Student: Which surface does this minibinder cover on its target, a PHP domain-containing protein from Veillonella?

Target: MLVDFHMHSVYSDGIETPKELLRHALDCNVSMMALTDHDETDGIKALRTAQQELDPHETIKIINGCEFSADYKDKSIHILGYCFDENNKELNEFITFFKRKT

Starting binder: QKNYMILALDSDEDYSPEEQAEIFSQIGFKPSNKLWSHSEAEKLIVAMVLLAEENGDNINDVSDEEADEYVKEAEKILQ

Structure prediction before any mutation:
């Protein structure tokens, strides 16, 4: 089983749209994927919309993901978050606040 | 209510429990969450997704309690 749980789109610092990332995952026979844009979850809706067109039988399982940026003891660290509800208001408020700090 | 999420490093770096608590406080998550290594999180999430499918659940949209149960069951499978 091939999985890819760490990728970035044009919604943060990647060069591909969520649709292009999905197309590549289908071509590579990926079974599960997570789009983990930096401090951003808006790309997930675009990814799920692309799945309706390119993968209508949902052969790829899409996991909600995000990569949070934090500073800890003079180090920049990245924490990946998975399996959350992208429509959660508290999460969306957190991400909006986090972007302003950076 | 909890805002459940699997939290993982983008590497296999180790942090102490105290360091994890400080990191979670900075990013707004509760200190009781575990911070998984990258490789551990990958295996855990695969197992959780497969378990959820058996039950007709979407792992992205389960309750916090159901998510905790999936984590525990996935950990048993991975032992």
């Amino acid at each position: 089983m091939l999985v890819d749980f760490h990728m970035h789109s044009v919604y943060s610092d990647g060069i591909e749209t969520p649709k292009e990332l999905l197309r590549h995952a289908l071509d590579c026979n990926v079974s599960m994927m997570a789009l983990t844009d930096h401090d951003e979850t808006d790309g997930i809706k675009a990814l799920r919309t692309a799945q309706q067109e390119l993968d209508p039988h949902e052969t790829i399982k899409i996991i909600n993901g995000c990569e949070f940026s934090a500073d800890y003891k003079d180090k920049s660290i990245h924490i990946l978050g998975y399996c959350f509800d992208e429509n959660n208001k508290e999460l969306n408020e957190f991400i909006t606040f986090f972007k302003r700090k950076t | 209510q909890k805002n459940y999420m699997i939290l993982a490093l983008d590497s296999d770096e180790d942090y102490s429990p105290e360091e994890q608590a400080e990191i979670f406080s900075q990013i707004g998550f509760k200190p009781s969450n575990k911070l998984w290594s990258h490789s551990e999180a990958e295996k855990l999430i695969v197992a959780m997704v497969l378990l959820a499918e058996e039950n007709g659940d979407n792992i992205n949209d389960v309750s916090d309690e159901e998510a905790d149960e999936y984590v525990k069951e996935a950990e048993k499978i991975l032992q």

Tutor: A largely hydrophobic face. The binder's strand pairs with target Leu80 and Tyr82, its first helix lies against Tyr72 and Ile79, and its second covers Phe5, Met32 and Ile63. All structures and binding effects here are computed, not measured, and may be mistaken.

Student: Is M5F + D61E worth it? Binder Met5 touches target Phe68, Gly81, Phe84 and Leu91; Asp61 sits near target Asp85.

Tutor: Not for binding; no change is expected. Phe5 loses target Phe68, and Glu61 has no steady partner.

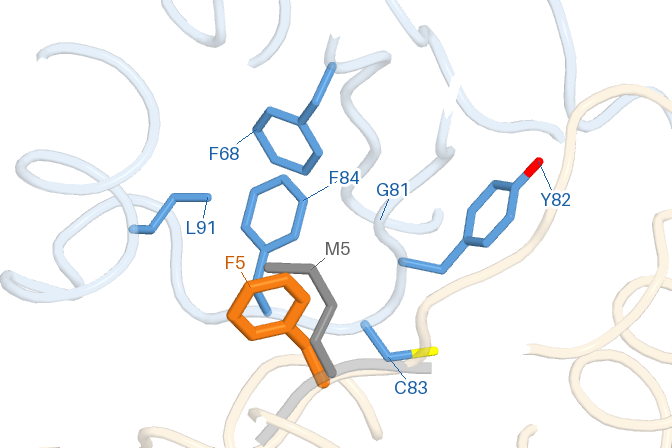
M5F, old side chain gray and new orange, with target Phe68, Phe84 and Leu91 in blue. Each close-up shows one of several predicted models, with close polar atoms joined by dashes; the text follows the consensus of the predictions, so the two can differ.

Student: Keep or drop Q1M + E42P? Binder Gln1 grazes target Glu90; Glu42 meets target Val3 and Phe5.

Tutor: Either way; predicted binding holds. Met1 still just brushes Glu90, and Pro42 retains only Phe5, so Val3 seems dispensable.

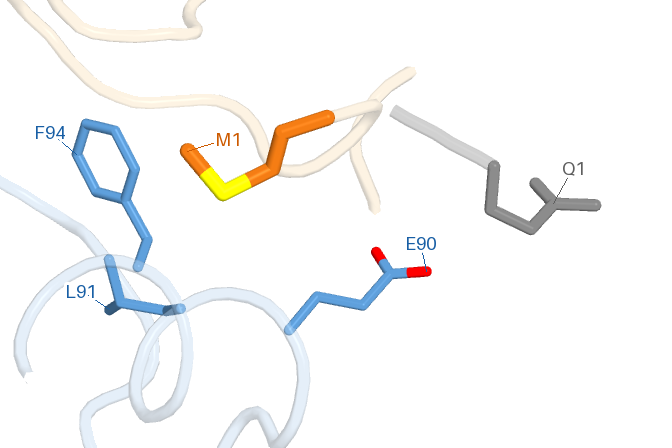
Q1M with target Glu90, Leu91 and Phe94.

Student: What does M5I + A8S do? Besides Met5, it replaces binder Ala8, backbone-paired with target Leu80.

Tutor: Predicted binding is unchanged. Ile5 loses target Leu91, while Ser8 keeps the pairing and reaches target Tyr82. Position 5 seems to accept various hydrophobic shapes.

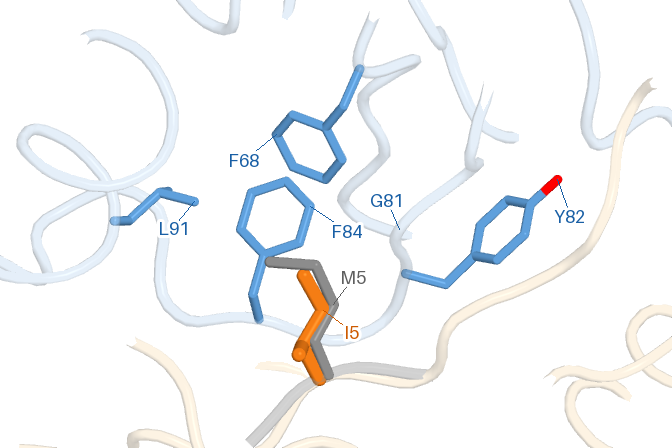
M5I with target Phe68, Gly81 and Phe84.

Student: Should Y4L + L9T be avoided? Binder Tyr4 skims target Cys83 and Phe84; Leu9 skims target His78, Ile79 and Leu80.

Tutor: Not necessarily; it's predicted to be neutral. Leu4 loses Phe84 and Thr9 loses Ile79, contacts probably too faint to matter.

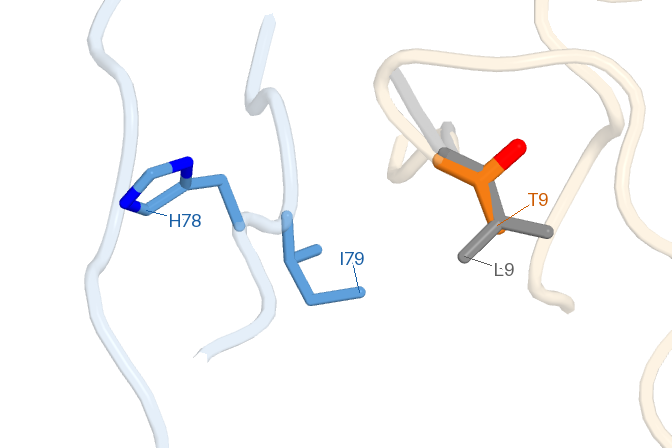
L9T with target His78 and Ile79.

Student: Is E19Y + I45Y worthwhile? Binder Glu19 rests on target Tyr72, and Ile45 on target Phe5, Ile63, Tyr82 and Cys83.

Tutor: Probably not; binding is predicted to fall sharply. Tyr19 keeps Tyr72, but Tyr45 loses Cys83. A ring may crowd that hydrophobic patch, though either mutation could be responsible.

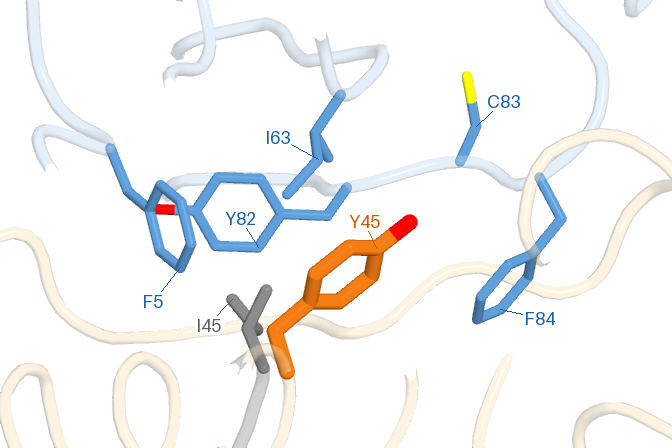
I45Y with target Phe5, Ile63, Tyr82 and Cys83.

Student: Would you keep I27L + A67K? Binder Ile27 touches target Phe98; Ala67 has no steady partner.

Tutor: Keep it; predicted binding improves, making this the best design so far. Leu27 meets target Phe68, Ala70 and Ile79, and Lys67 hydrogen-bonds to target Cys83's backbone. Better hydrophobic fit and longer reach could each contribute.

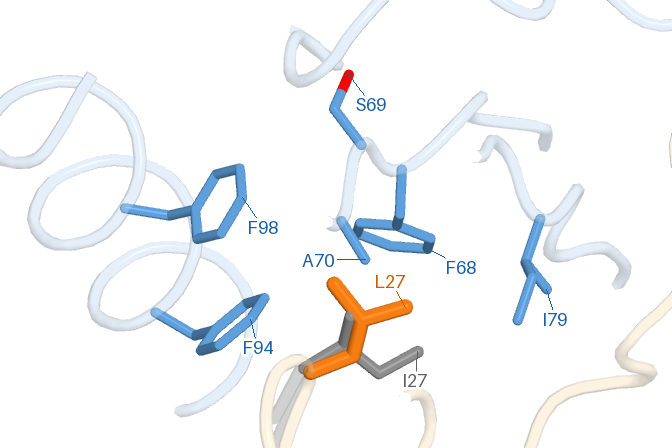
I27L with target Phe68, Ala70, Ile79 and Phe98.

Student: Building on that, what follows from L27F + N60S? Binder Leu27 has those three partners; Asn60 hydrogen-bonds to the backbone of target Ile62 and Asn64.

Tutor: No predicted change. The binder shifts, Phe27 adds target Ser69, and Ser60 trades those bonds for contact with target Glu90. Gains and losses may cancel.

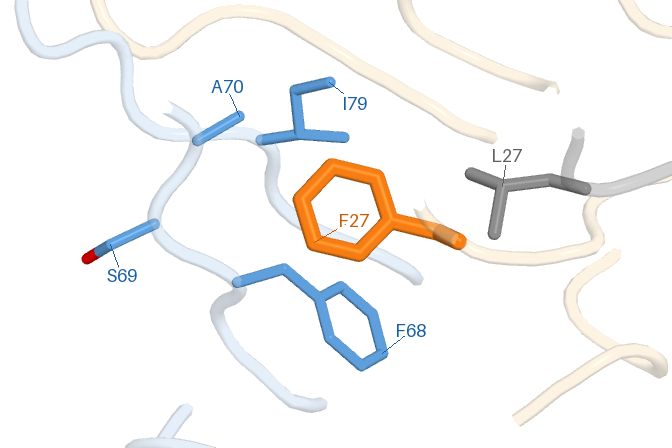
L27F with target Phe68, Ser69, Ala70 and Ile79.

Student: Should I avoid L27F + E69K, replacing the same leucine and binder Glu69, which lacks steady target contacts?

Tutor: Not necessarily; it's computed as neutral. The binder shifts, Phe27 again adds Ser69, and Lys69 stays unengaged. The ring apparently fits without outdoing leucine.

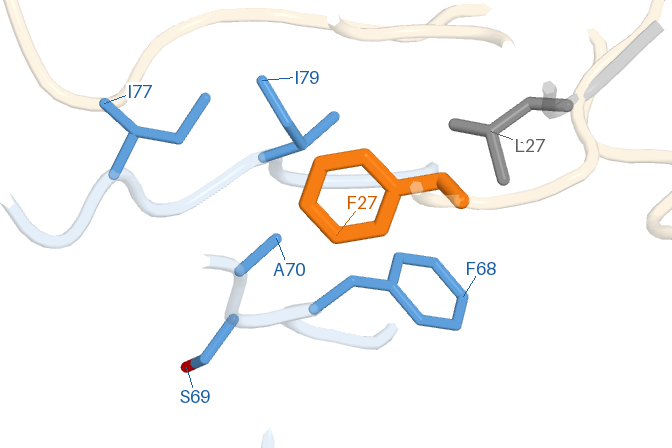
L27F with target Phe68, Ser69, Ala70, Ile77 and Ile79.

Student: Is Q1Y + Q26R worth having? Binder Gln1 brushes target Glu90; Gln26 hydrogen-bonds to target Asp71's backbone.

Tutor: Probably not; predicted binding falls. Tyr1 lies against target Glu90, Leu91 and Phe94, while Arg26 gives up the bond and leans on target Tyr72. That loss may outweigh the added packing.

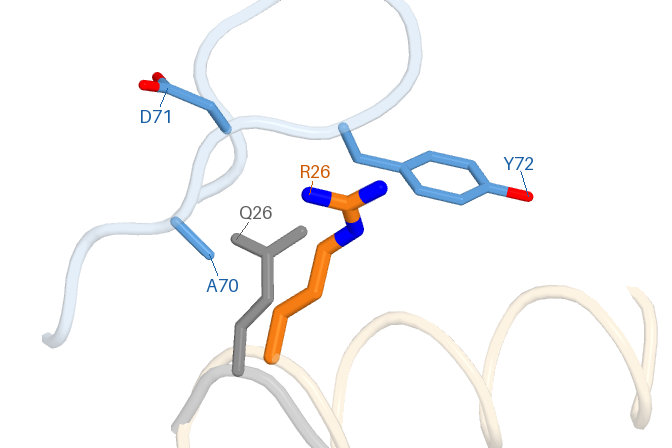
Q26R with target Ala70, Asp71 and Tyr72.

Student: Keep or drop L9K + L35E? Binder Leu9 grazes target Leu80; Leu35 sits against target Ile79.

Tutor: Drop it; predicted binding suffers badly. No reliable complex emerges, so new contacts are unknown. Placing charges beside hydrophobic residues is a plausible cause.

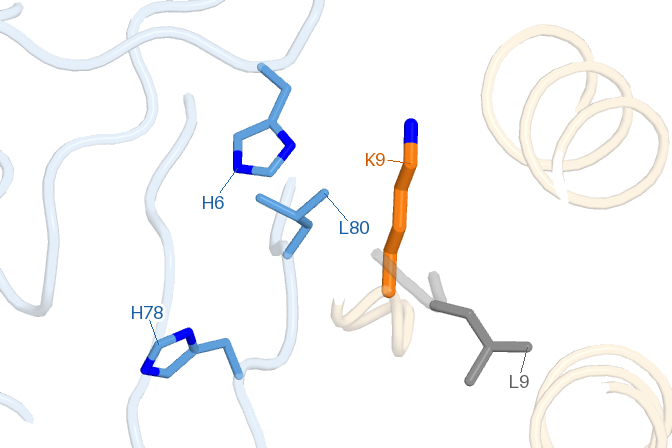
L9K with target His6, His78 and Leu80.

Student: How does I6Y + N60Y affect binding? Binder Ile6 pairs with target Tyr82 and touches its ring and Cys83; Asn60 bonds to target Ile62 and Asn64.

Tutor: It's predicted to become much weaker. Tyr6 keeps the backbone pairing but loses the packing against Tyr82. Tyr60 loses the Ile62 bond and gains Cys83. Since serine was tolerated at 60, I suspect position 6, without proof.

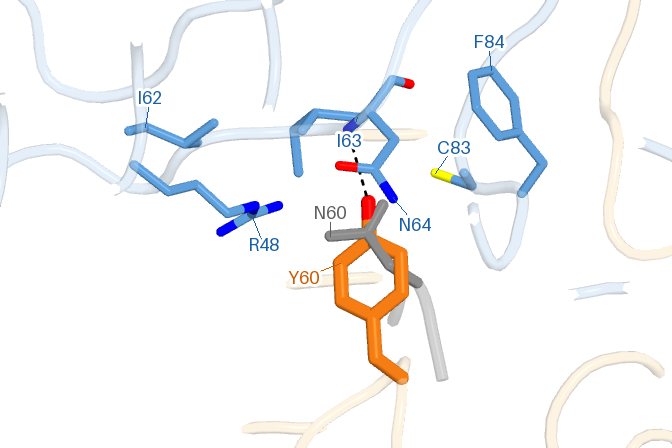
N60Y with target Ile62, Asn64 and Cys83.

Student: Is L7M + K67M one to avoid? Binder Leu7 touches target Ile79; Lys67 bonds to target Cys83.

Tutor: Not necessarily; the prediction is neutral. Met7 retains Ile79, and Met67 simply rests on Cys83, suggesting that hydrogen bond is optional.

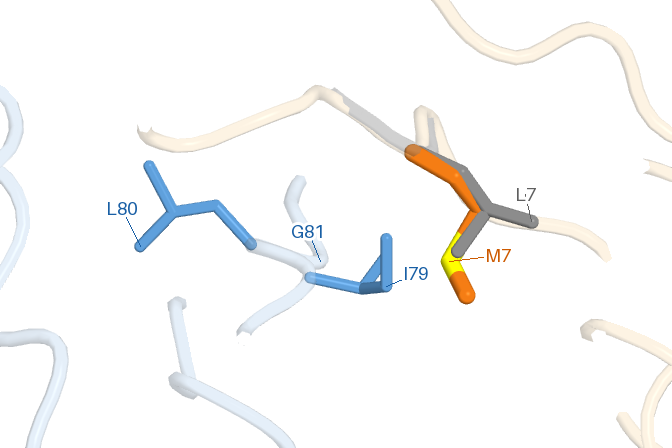
L7M with target Ile79, Leu80 and Gly81.

Student: Is E53M + D61E worth it? Binder Glu53 forms a salt bridge with target Lys61; Asp61 is near target Asp85 and Glu86.

Tutor: Not for binding; no change is expected. Met53 lies along Lys61, and Glu61 hardly reaches Asp85. Packing or reduced repulsion may offset the lost bridge.

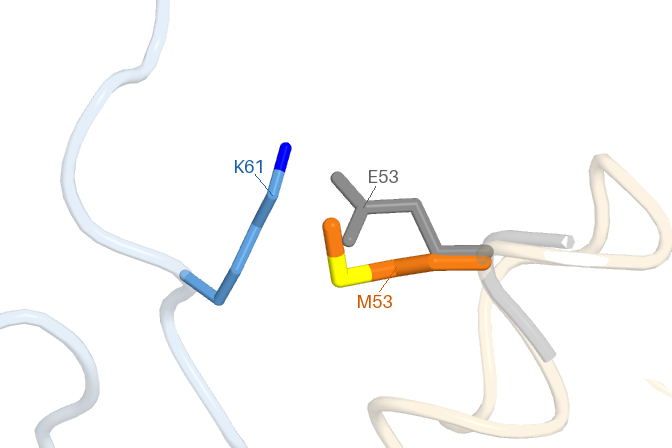
E53M with target Lys61.

Student: Would you keep V49F + N60F? Binder Val49 touches target Met32, Lys61 and Ile63; Asn60 has its bonds to the target backbone.

Tutor: Either way; predicted binding stays level. The binder shifts, Phe49 swaps Ile63 for target Met1, and Phe60 only skims target Glu90. Those bonds again look replaceable.

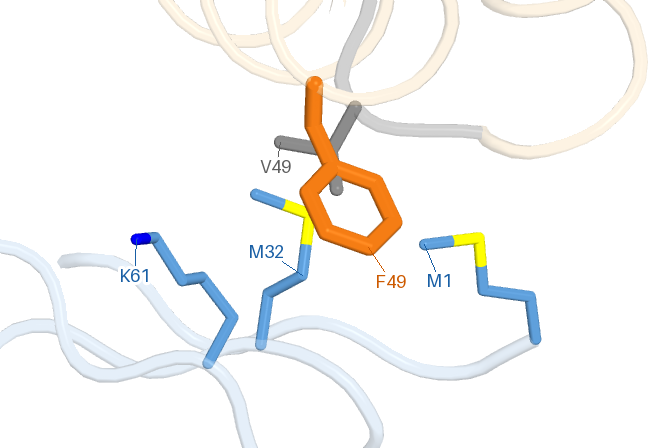
V49F with target Met1, Met32 and Lys61.

Student: What consequence does A8G + V49T have? Binder Ala8 pairs with target Leu80; Val49 has those same three partners.

Tutor: Predicted binding becomes stronger, so this is now the best design so far. Gly8 keeps the pairing, Thr49 loses Ile63, and a shift brings binder Tyr4 onto target Cys66 and Phe68. Glycine may ease the fit, but similar shifts accompanied neutral rounds, so the contacts don't settle the cause.

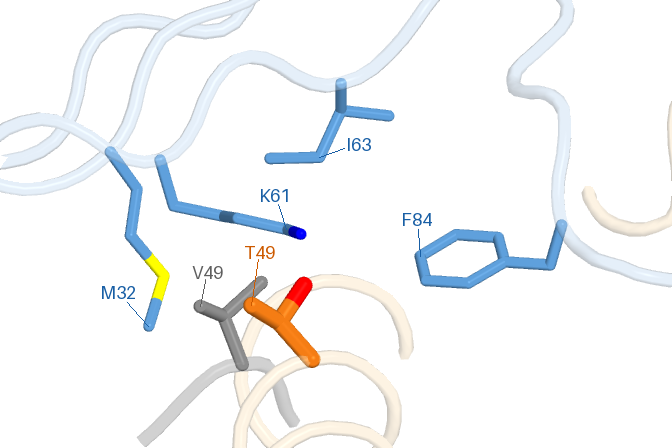
V49T with target Met32, Lys61 and Ile63.

Student: From there, should L35E + D64Y be avoided? Binder Leu35 touches target Ile79; Asp64 now meets target Phe97 and forms a salt bridge with Arg100.

Tutor: Yes, predicted binding drops steeply. The binder moves, and neither new residue holds a partner. Both rounds with L35E fare badly, suggesting Ile79 needs a nonpolar neighbor, though the lost bridge could also matter.

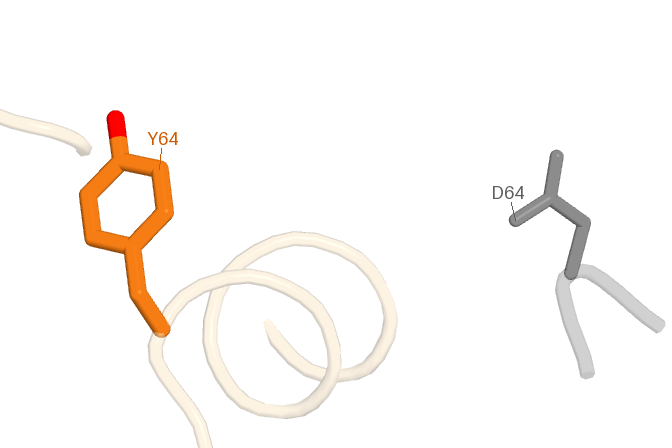
D64Y, with no target residue near enough to draw.

Student: Is G8F + D68E worthwhile? Binder Gly8 pairs with target Leu80; Asp68 forms a salt bridge with target Lys101.

Tutor: Probably not; a large fall is predicted. Phe8 keeps the pairing and presses on target Leu80 and Tyr82, while Glu68 loses the bridge despite keeping its charge. Crowding, the missing bridge or both may explain it.

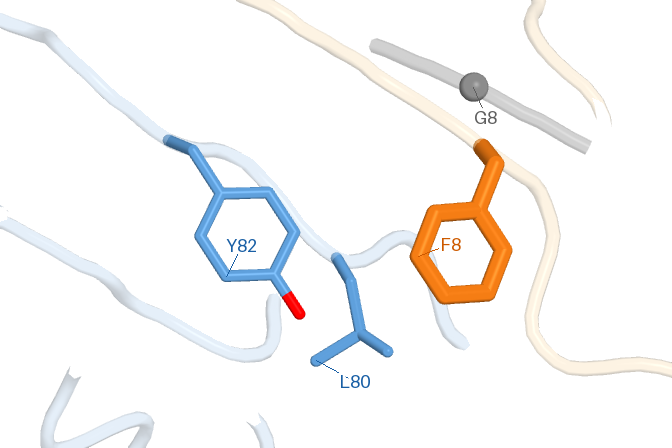
G8F with target Leu80 and Tyr82.

Student: Which design is best overall, and what does this target want?

Tutor: The one carrying A8G + I27L + V49T + A67K, predicted to bind better than the start, with a confidently modelled interface.

Final binder: QKNYMILGLDSDEDYSPEEQAEIFSQLGFKPSNKLWSHSEAEKLIVAMTLLAEENGDNINDVSDEEKDEYVKEAEKILQ

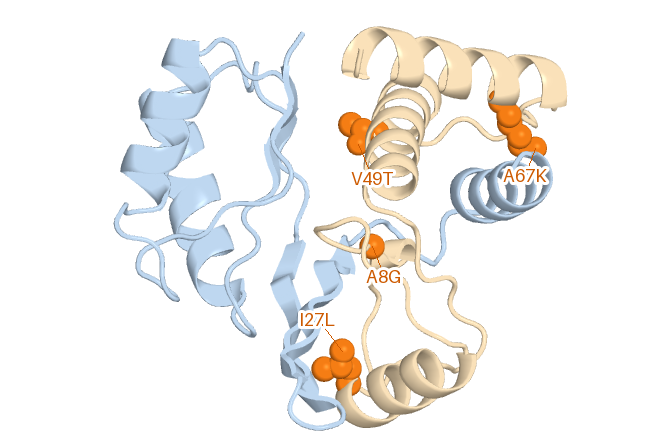
The final complex, target pale blue and binder pale orange, with changed side chains as orange spheres.

Tutor: The predictions favor a strand paired with target Leu80 and Tyr82, with a hydrophobic residue at binder position 5, isoleucine at 6 and something small at 8. Around it, they favor leucine or phenylalanine at 27 and leucine at 35 against target Ile79, and isoleucine at 45 against target Phe5 and Ile63. Binder position 49 is flexible, with threonine in the best design.

In the final model, binder Leu44, Met48 and Lys67 also cover target Phe94. Binder Gln26's hydrogen bond looks worth keeping, as do the salt bridges from binder Asp64 and Asp68 to target Arg100 and Lys101. The predictions argue against glutamate at 35 and bulky rings at 6, 8 or 45, though each was tried only alongside another mutation.